Side-chain swaps in a nanobody against a Paenibacillus endospore appendage protein

A surface made mostly of small side chains gives a binder little to grip. This site on the endospore appendages core domain-containing protein from Paenibacillus spans strands and loops rich in threonine, serine, alanine and glycine, with a few leucines and glutamines and a single aspartate. A nanobody must cover these small groups closely while replacing the hydrogen bonds that they would otherwise make with water. All structures and binding effects here are model predictions, and experiments might show something different.

Target sequence: MSGCSCNKGSKDDCCFTCCKEEHMVQDKICSSFVIATGTAARTIFTSVGVDARNFFASGTITYGDGTGTISVQFLLGTTLSGPAILVDPGSTLSFTKTNFNSIQITAASATAETPAQGELCLTPRYRV

Starting nanobody sequence: EVQLVESGGGLVQAGGSLRLSCVASGIDVRLYFMAWYRQPPGNERDWVATIYGSRIEYADSVKGRFTVSRDNAKNTLYLQMNSLEPEDTATYYCWDGLYQIWGQGTLVTVSS

The two are predicted to dock like this:
Amino acid sequence: MSGCSCNKGSKDDCCFTCCKEEHMVQDKICSSFVIATGTAARTIFTSVGVDARNFFASGTITYGDGTGTISVQFLLGTTLSGPAILVDPGSTLSFTKTNFNSIQITAASATAETPAQGELCLTPRYRV
Amino acid sequence: EVQLVESGGGLVQAGGSLRLSCVASGIDVRLYFMAWYRQPPGNERDWVATIYGSRIEYADSVKGRFTVSRDNAKNTLYLQMNSLEPEDTATYYCWDGLYQIWGQGTLVTVSS
Repeated sequence: MSGCSCNKGSKDDCCFTCCKEEHMVQDKICSSFVIATGTAARTIFTSVGVDARNFFASGTITYGDGTGTISVQFLLGTTLSGPAILVDPGSTLSFTKTNFNSIQITAASATAETPAQGELCLTPRYRV
Repeated sequence: EVQLVESGGGLVQAGGSLRLSCVASGIDVRLYFMAWYRQPPGNERDWVATIYGSRIEYADSVKGRFTVSRDNAKNTLYLQMNSLEPEDTATYYCWDGLYQIWGQGTLVTVSS
């Protein structure tokens, strides 16, 4: 049943005025990462000033060059939001996630000689 | 609170074997990315091996000599070190890659 009805002496133009503005969609954000030290997690994304409970993002993490598996961790504060995800060299992780405010990558086998390199791209969404 | 406690280090002759243990509390060793590192005297920590699920990766310098295993019932990660060489002398650390927690380390000394 349509919830759109108009009593202004018109027939069906009510649906035109019932359309609401869509959620704001930010432009695609891409950044590269280089991890040369396996003992430190690298934060590759941090959201700024938004309530993580209303935050969505879709994106990709492309693991380009490296010799070992990387671990991708979505965090809400200091707490892991869902399980960590392993990505092999040459592979891409595609994701759609909510309830996080940062992304960290750990590449345990990385060294300055054989760094783990790749790219994060995401499209964040916020409520306004 | 997450804690990692290593044990099993000691003095061993070259060619010998030693098994290190890392007892975890506050995390489930089955679900987390964990690793062994070592720090030779006067040097930086070097990566030794990583385990996640059934996947295990080793540094080239220890491949074939060291073996990582897990006892899920005891929530414990092991490092079996065989054919030890004086170059393996180091403090060995267990590390949790999700929360970046280190143990206190256990010293392994390999004499020639």

Residues are numbered sequentially along each chain, without an antibody numbering scheme. Every swap is in the nanobody and is made on the baseline, the best design so far.

Design 1. E57V replaces a CDR2 glutamate that lies against target G68 and T69 and hydrogen bonds to both the side chain and backbone of T69. The result is a predicted loss of binding. The variant's pose is uncertain, but valine has no polar side-chain atoms, so the missing hydrogen bonds are a likely cause.

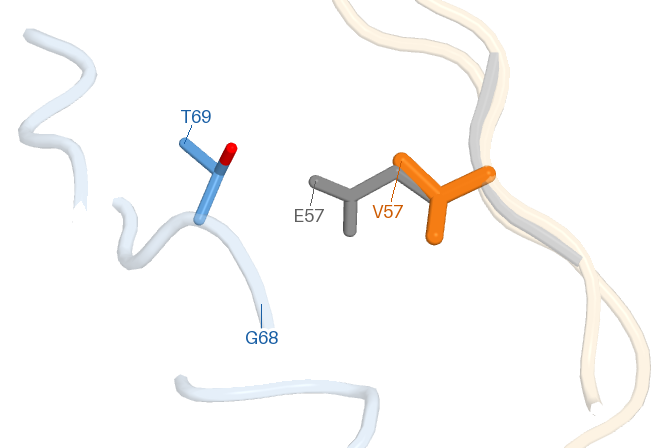
E57V, laid onto the baseline pose near G68 and T69, with the old side chain gray, the new one orange and target residues blue. In every panel, a dashed line is a polar contact in that particular model; the description keeps to bonds found in a majority of the models.

Design 2. L98M changes a CDR3 leucine that touches target Q73 and L80. Predicted binding is about the same, and the baseline stays. Methionine cannot be placed reliably, though as a nonpolar residue of similar size it may do much the same job.

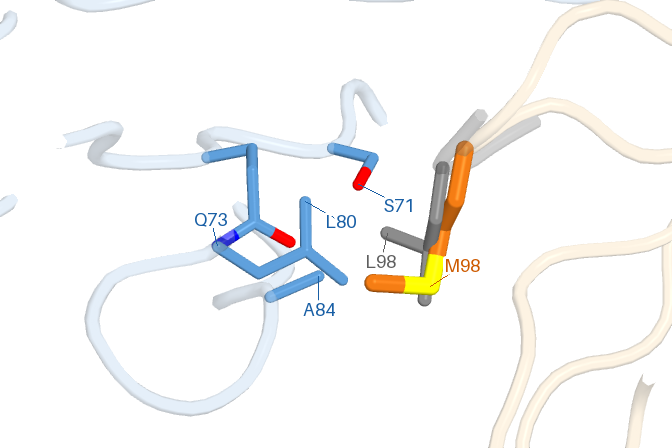
L98M with target S71, Q73, L80 and A84.

Design 3. Q100W puts a bulky aromatic group in place of the CDR3 glutamine that rests on target A41. A predicted loss follows. No dependable pose emerges, and one possibility is that the indole is too large for the space beside this target loop.

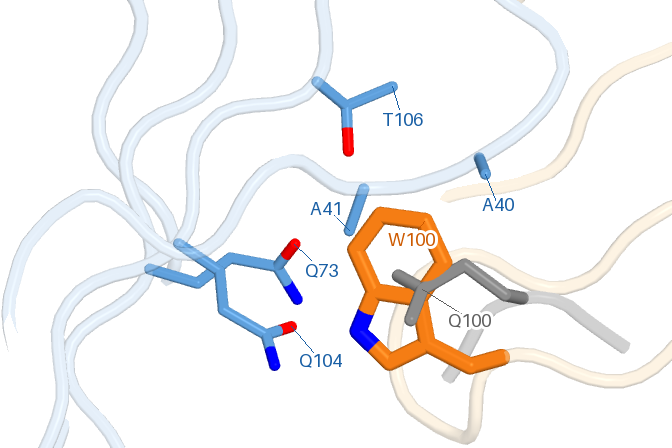
Q100W with target A40, A41, Q73, Q104 and T106.

Design 4. R55Y removes a CDR2 arginine that forms a salt bridge with target D88 and a hydrogen bond with target T69. This swap gives a predicted loss. The new contacts are unresolved, but a neutral tyrosine cannot pair its charge with the aspartate, which probably accounts for the cost.

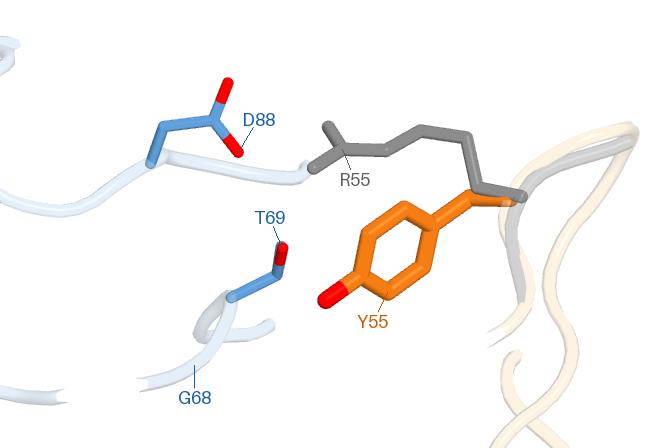
R55Y, laid onto the baseline pose, with target G68, T69 and D88.

Design 5. E57A cuts the glutamate that bonds to target T69 back to a methyl group. The outcome is a predicted loss, with no settled pose. Since both alanine and the branched valine fall short, the absence of the carboxylate is a better explanation than crowding.

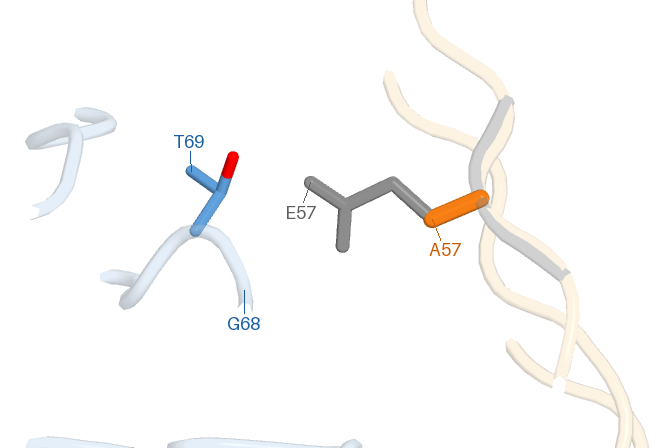
E57A, laid onto the baseline pose, with target G68 and T69.

Design 6. L98Q introduces an amide where leucine meets target Q73 and L80. The prediction is essentially unchanged, and the baseline is kept. The geometry is uncertain, but tolerance of both methionine and glutamine suggests that these leucine contacts contribute little that is specific.

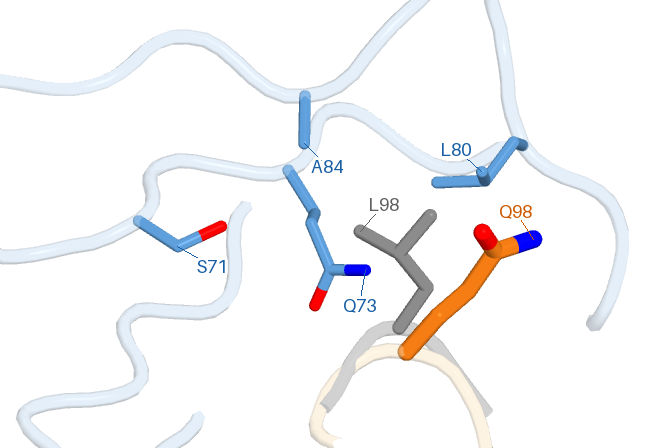
L98Q with target S71, Q73, L80 and A84.

Design 7. F33D replaces the CDR1 phenylalanine that covers target S71, T106 and A108. It brings a predicted loss. Although the pose is unreliable, aspartate would be expected to cover less surface and to bring a charge to a patch with no opposite charge to meet it.

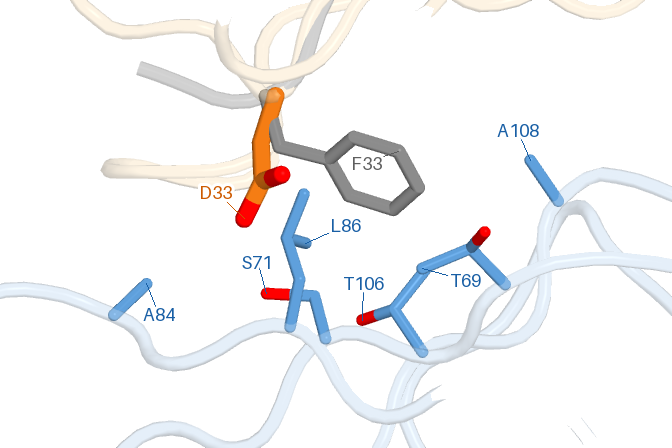
F33D, laid onto the baseline pose, with target T69, S71, A84, L86, T106 and A108.

Design 8. R takes the place of the same ring over target S71, T106 and A108 in F33R. A predicted loss results, and the arginine's position is unclear. With either charge disfavored, this neutral patch seems better suited to a flat, uncharged side chain.

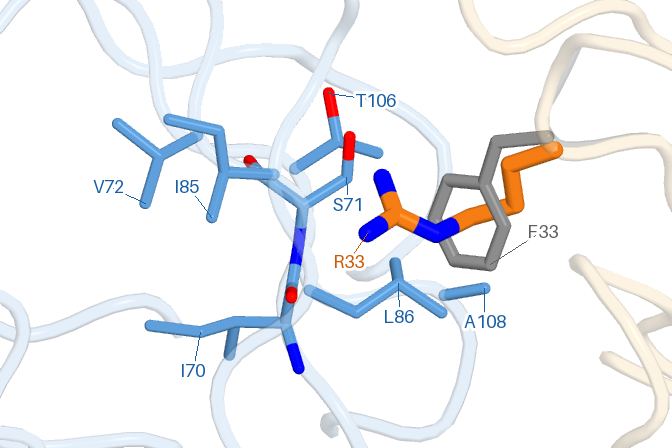
F33R, laid onto the baseline pose, with target residues including S71, L86, T106 and A108.

Design 9. Y52H/R55Y changes two CDR2 residues. The tyrosine hydrogen bonds to the backbone of target A84 and touches target L86, while the arginine engages target T69 and D88. The pair produces a predicted loss and no trustworthy pose. R55Y is already unfavorable alone, so the effect of the histidine cannot be separated out.

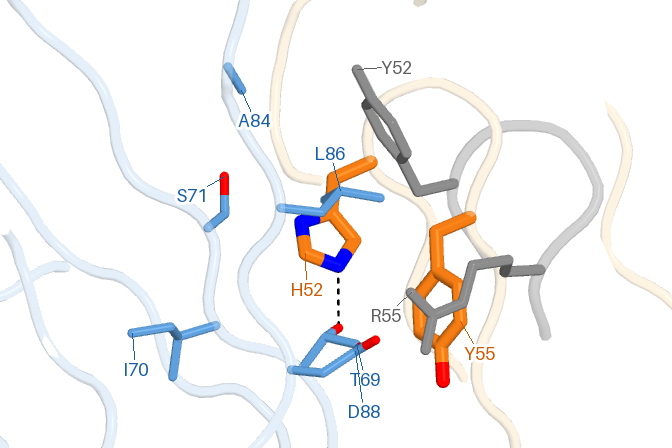
Y52H/R55Y with target T69, I70, S71, A84, L86 and D88.

Design 10. L31H/L98V replaces a CDR1 leucine with no consistent target contact and shortens the CDR3 leucine beside target Q73 and L80. Together they give a predicted gain and become the baseline. Nanobody H31 also makes no lasting contact, and V98 keeps target L80 but leaves Q73. Elsewhere, nanobody F33 now reaches target L86, while nanobody R55 loses its hydrogen bond to target T69. The interface may have shifted a little, but neither swap can be credited alone.

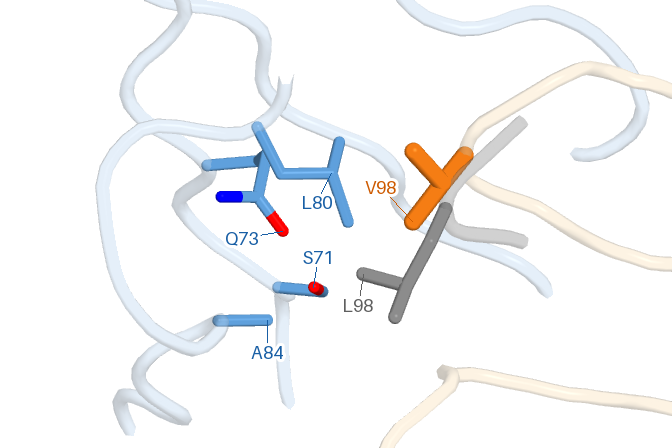
L98V with target S71, Q73, L80 and A84.

Design 11. V29L lengthens a CDR1 valine that has no regular contact with the target. The swap yields a predicted loss, without a well-defined pose. Target contacts do not explain this, and an effect on the shape of the loop is only a possibility.

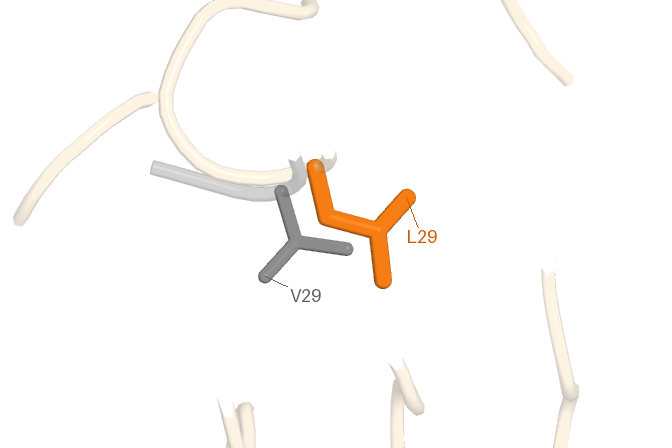
V29L, with no target residue close enough to be drawn.

Design 12. G97A adds a methyl group to a CDR3 glycine whose backbone hydrogen bonds to target T106. The outcome is a large predicted gain, and the swap joins the baseline. The alanine makes a packing contact with T106 in place of that bond, and nanobody W95 picks up a contact with target A40. The methyl probably fills a small gap against the threonine, and it may also stiffen CDR3, since alanine allows fewer backbone conformations than glycine.

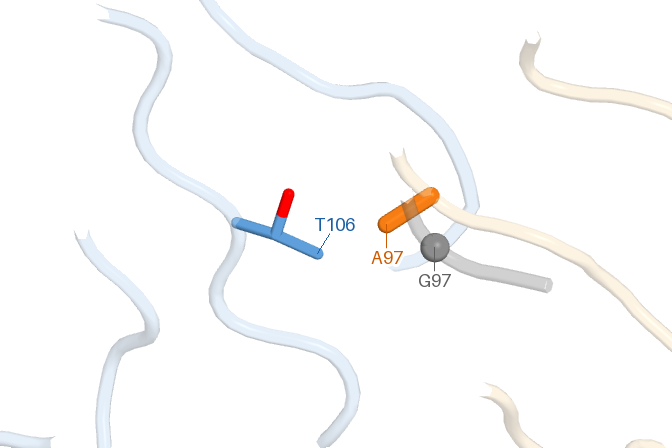
G97A with target T106.

Design 13. Y52I replaces the tyrosine that now lies against target A84 and L86 and hydrogen bonds to the A84 backbone. A large predicted loss follows. The pose is uncertain, but isoleucine has neither the ring's reach nor its hydroxyl, so nonpolar character alone appears insufficient.

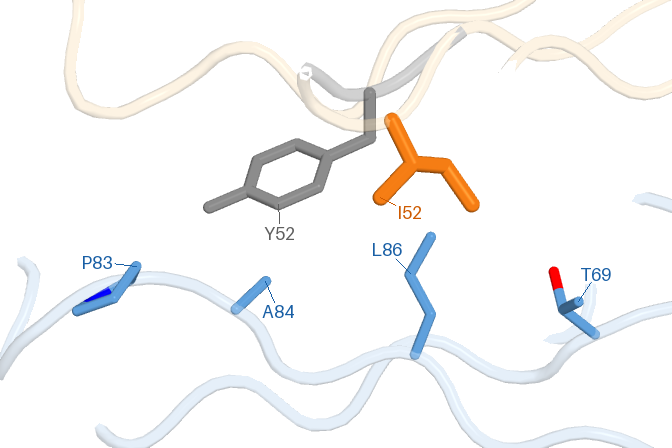
Y52I, laid onto the baseline pose, with target T69, P83, A84 and L86.

Design 14. F33Y adds a hydroxyl to the ring that covers target S71, L86, T106 and A108. This gives a predicted gain and is carried forward. Tyrosine keeps the same partners and shows no new hydrogen bond, while nanobody W95 loses one to the backbone of target T39. Retaining the ring plausibly preserves the fit, but the contacts do not explain the improvement.

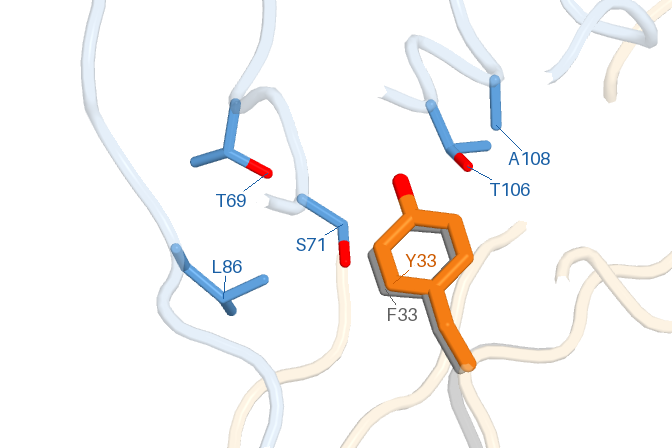
F33Y with target T69, S71, L86, T106 and A108.

Design 15. Y52S substitutes a small hydroxyl-bearing residue for the tyrosine at target A84 and L86. The predicted loss is large, and the complex is not modelled with confidence. Serine is probably too short to reach the A84 backbone or cover L86. Taken with the isoleucine result, this suggests a need for both length and polarity.

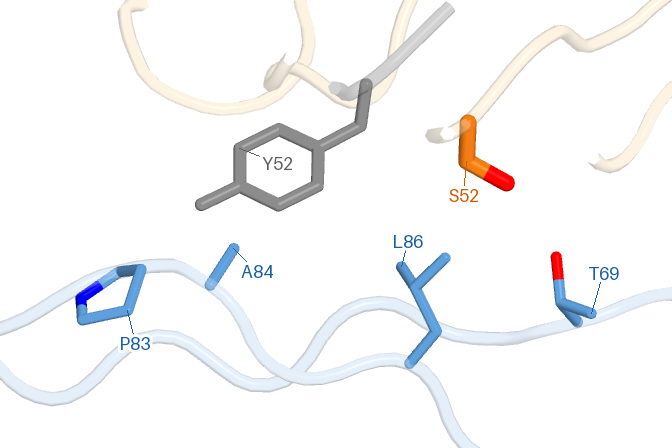
Y52S with target T69, P83, A84 and L86.

Design 16. Y33V/E57Q removes the ring over target S71, L86, T106 and A108 and neutralizes the glutamate that bonds to target T69. The combination shows a large predicted loss, with no reliable placement. Reduced coverage and altered hydrogen bonding are both plausible causes, and their shares are unknown.

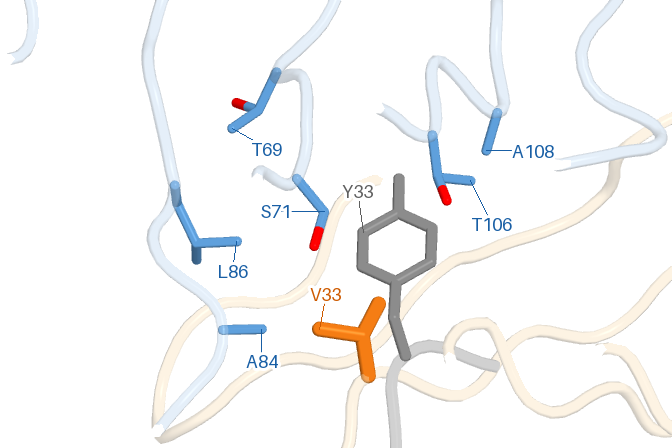
Y33V with target T69, S71, A84, L86, T106 and A108.

Design 17. Y32F/Y99R changes a CDR1 tyrosine that touches target L80 and a CDR3 tyrosine that touches target T78. These swaps lead to a large predicted loss, and the new contacts remain undetermined. The first deletes a hydroxyl and the second trades a ring for a flexible cation, so either or both could disturb the fit along this target loop.

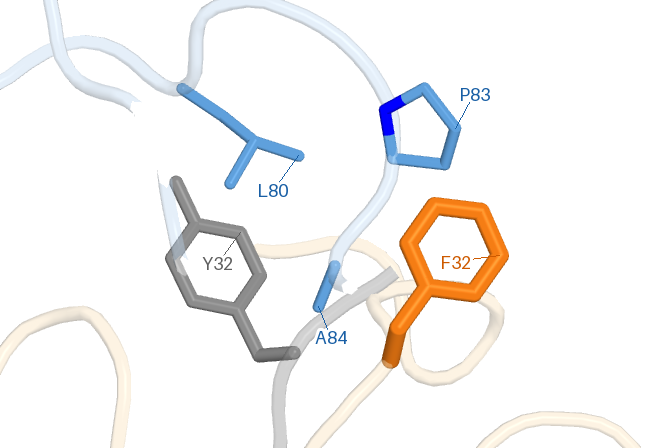
Y32F with target L80, P83 and A84.

The best design overall is design 14, which carries L31H/F33Y/G97A/L98V. It shows a large predicted gain over the starting nanobody, and its interface is modelled with confidence.

Final nanobody sequence: EVQLVESGGGLVQAGGSLRLSCVASGIDVRHYYMAWYRQPPGNERDWVATIYGSRIEYADSVKGRFTVSRDNAKNTLYLQMNSLEPEDTATYYCWDAVYQIWGQGTLVTVSS

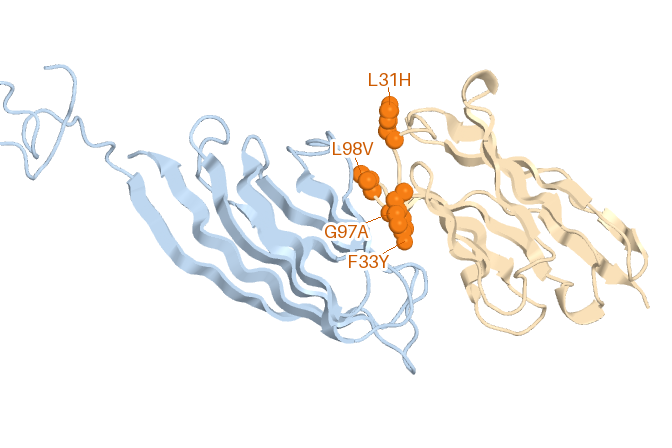
The final complex, with the target pale blue, the nanobody pale orange and the side chains that differ from the start as orange spheres.

The predictions favor close, uncharged coverage of the target's small residues. At nanobody position 33 this means an aromatic ring over target S71, L86, T106 and A108, with tyrosine preferred. At position 97 it means alanine against target T106, the single swap with the largest predicted gain. Position 98 is more permissive, and its final valine touches target L80 and hydrogen bonds through its backbone to target Q104.

In CDR2, the predictions favor keeping the polar anchors: Y52 for the backbone of target A84, R55 for the charge of target D88, and E57 for target T69. Nanobody Y37, W47, W95 and W102 complete the modelled interface around target G38, T39, T106, A108 and S109, although no swap tests them.

The predictions disfavor a charge at nanobody position 33, isoleucine or serine at 52, tyrosine at 55 and small nonpolar residues at 57. They also argue against tryptophan at 100, leucine at 29, and changing the tyrosines at 32 and 99 together to phenylalanine and arginine.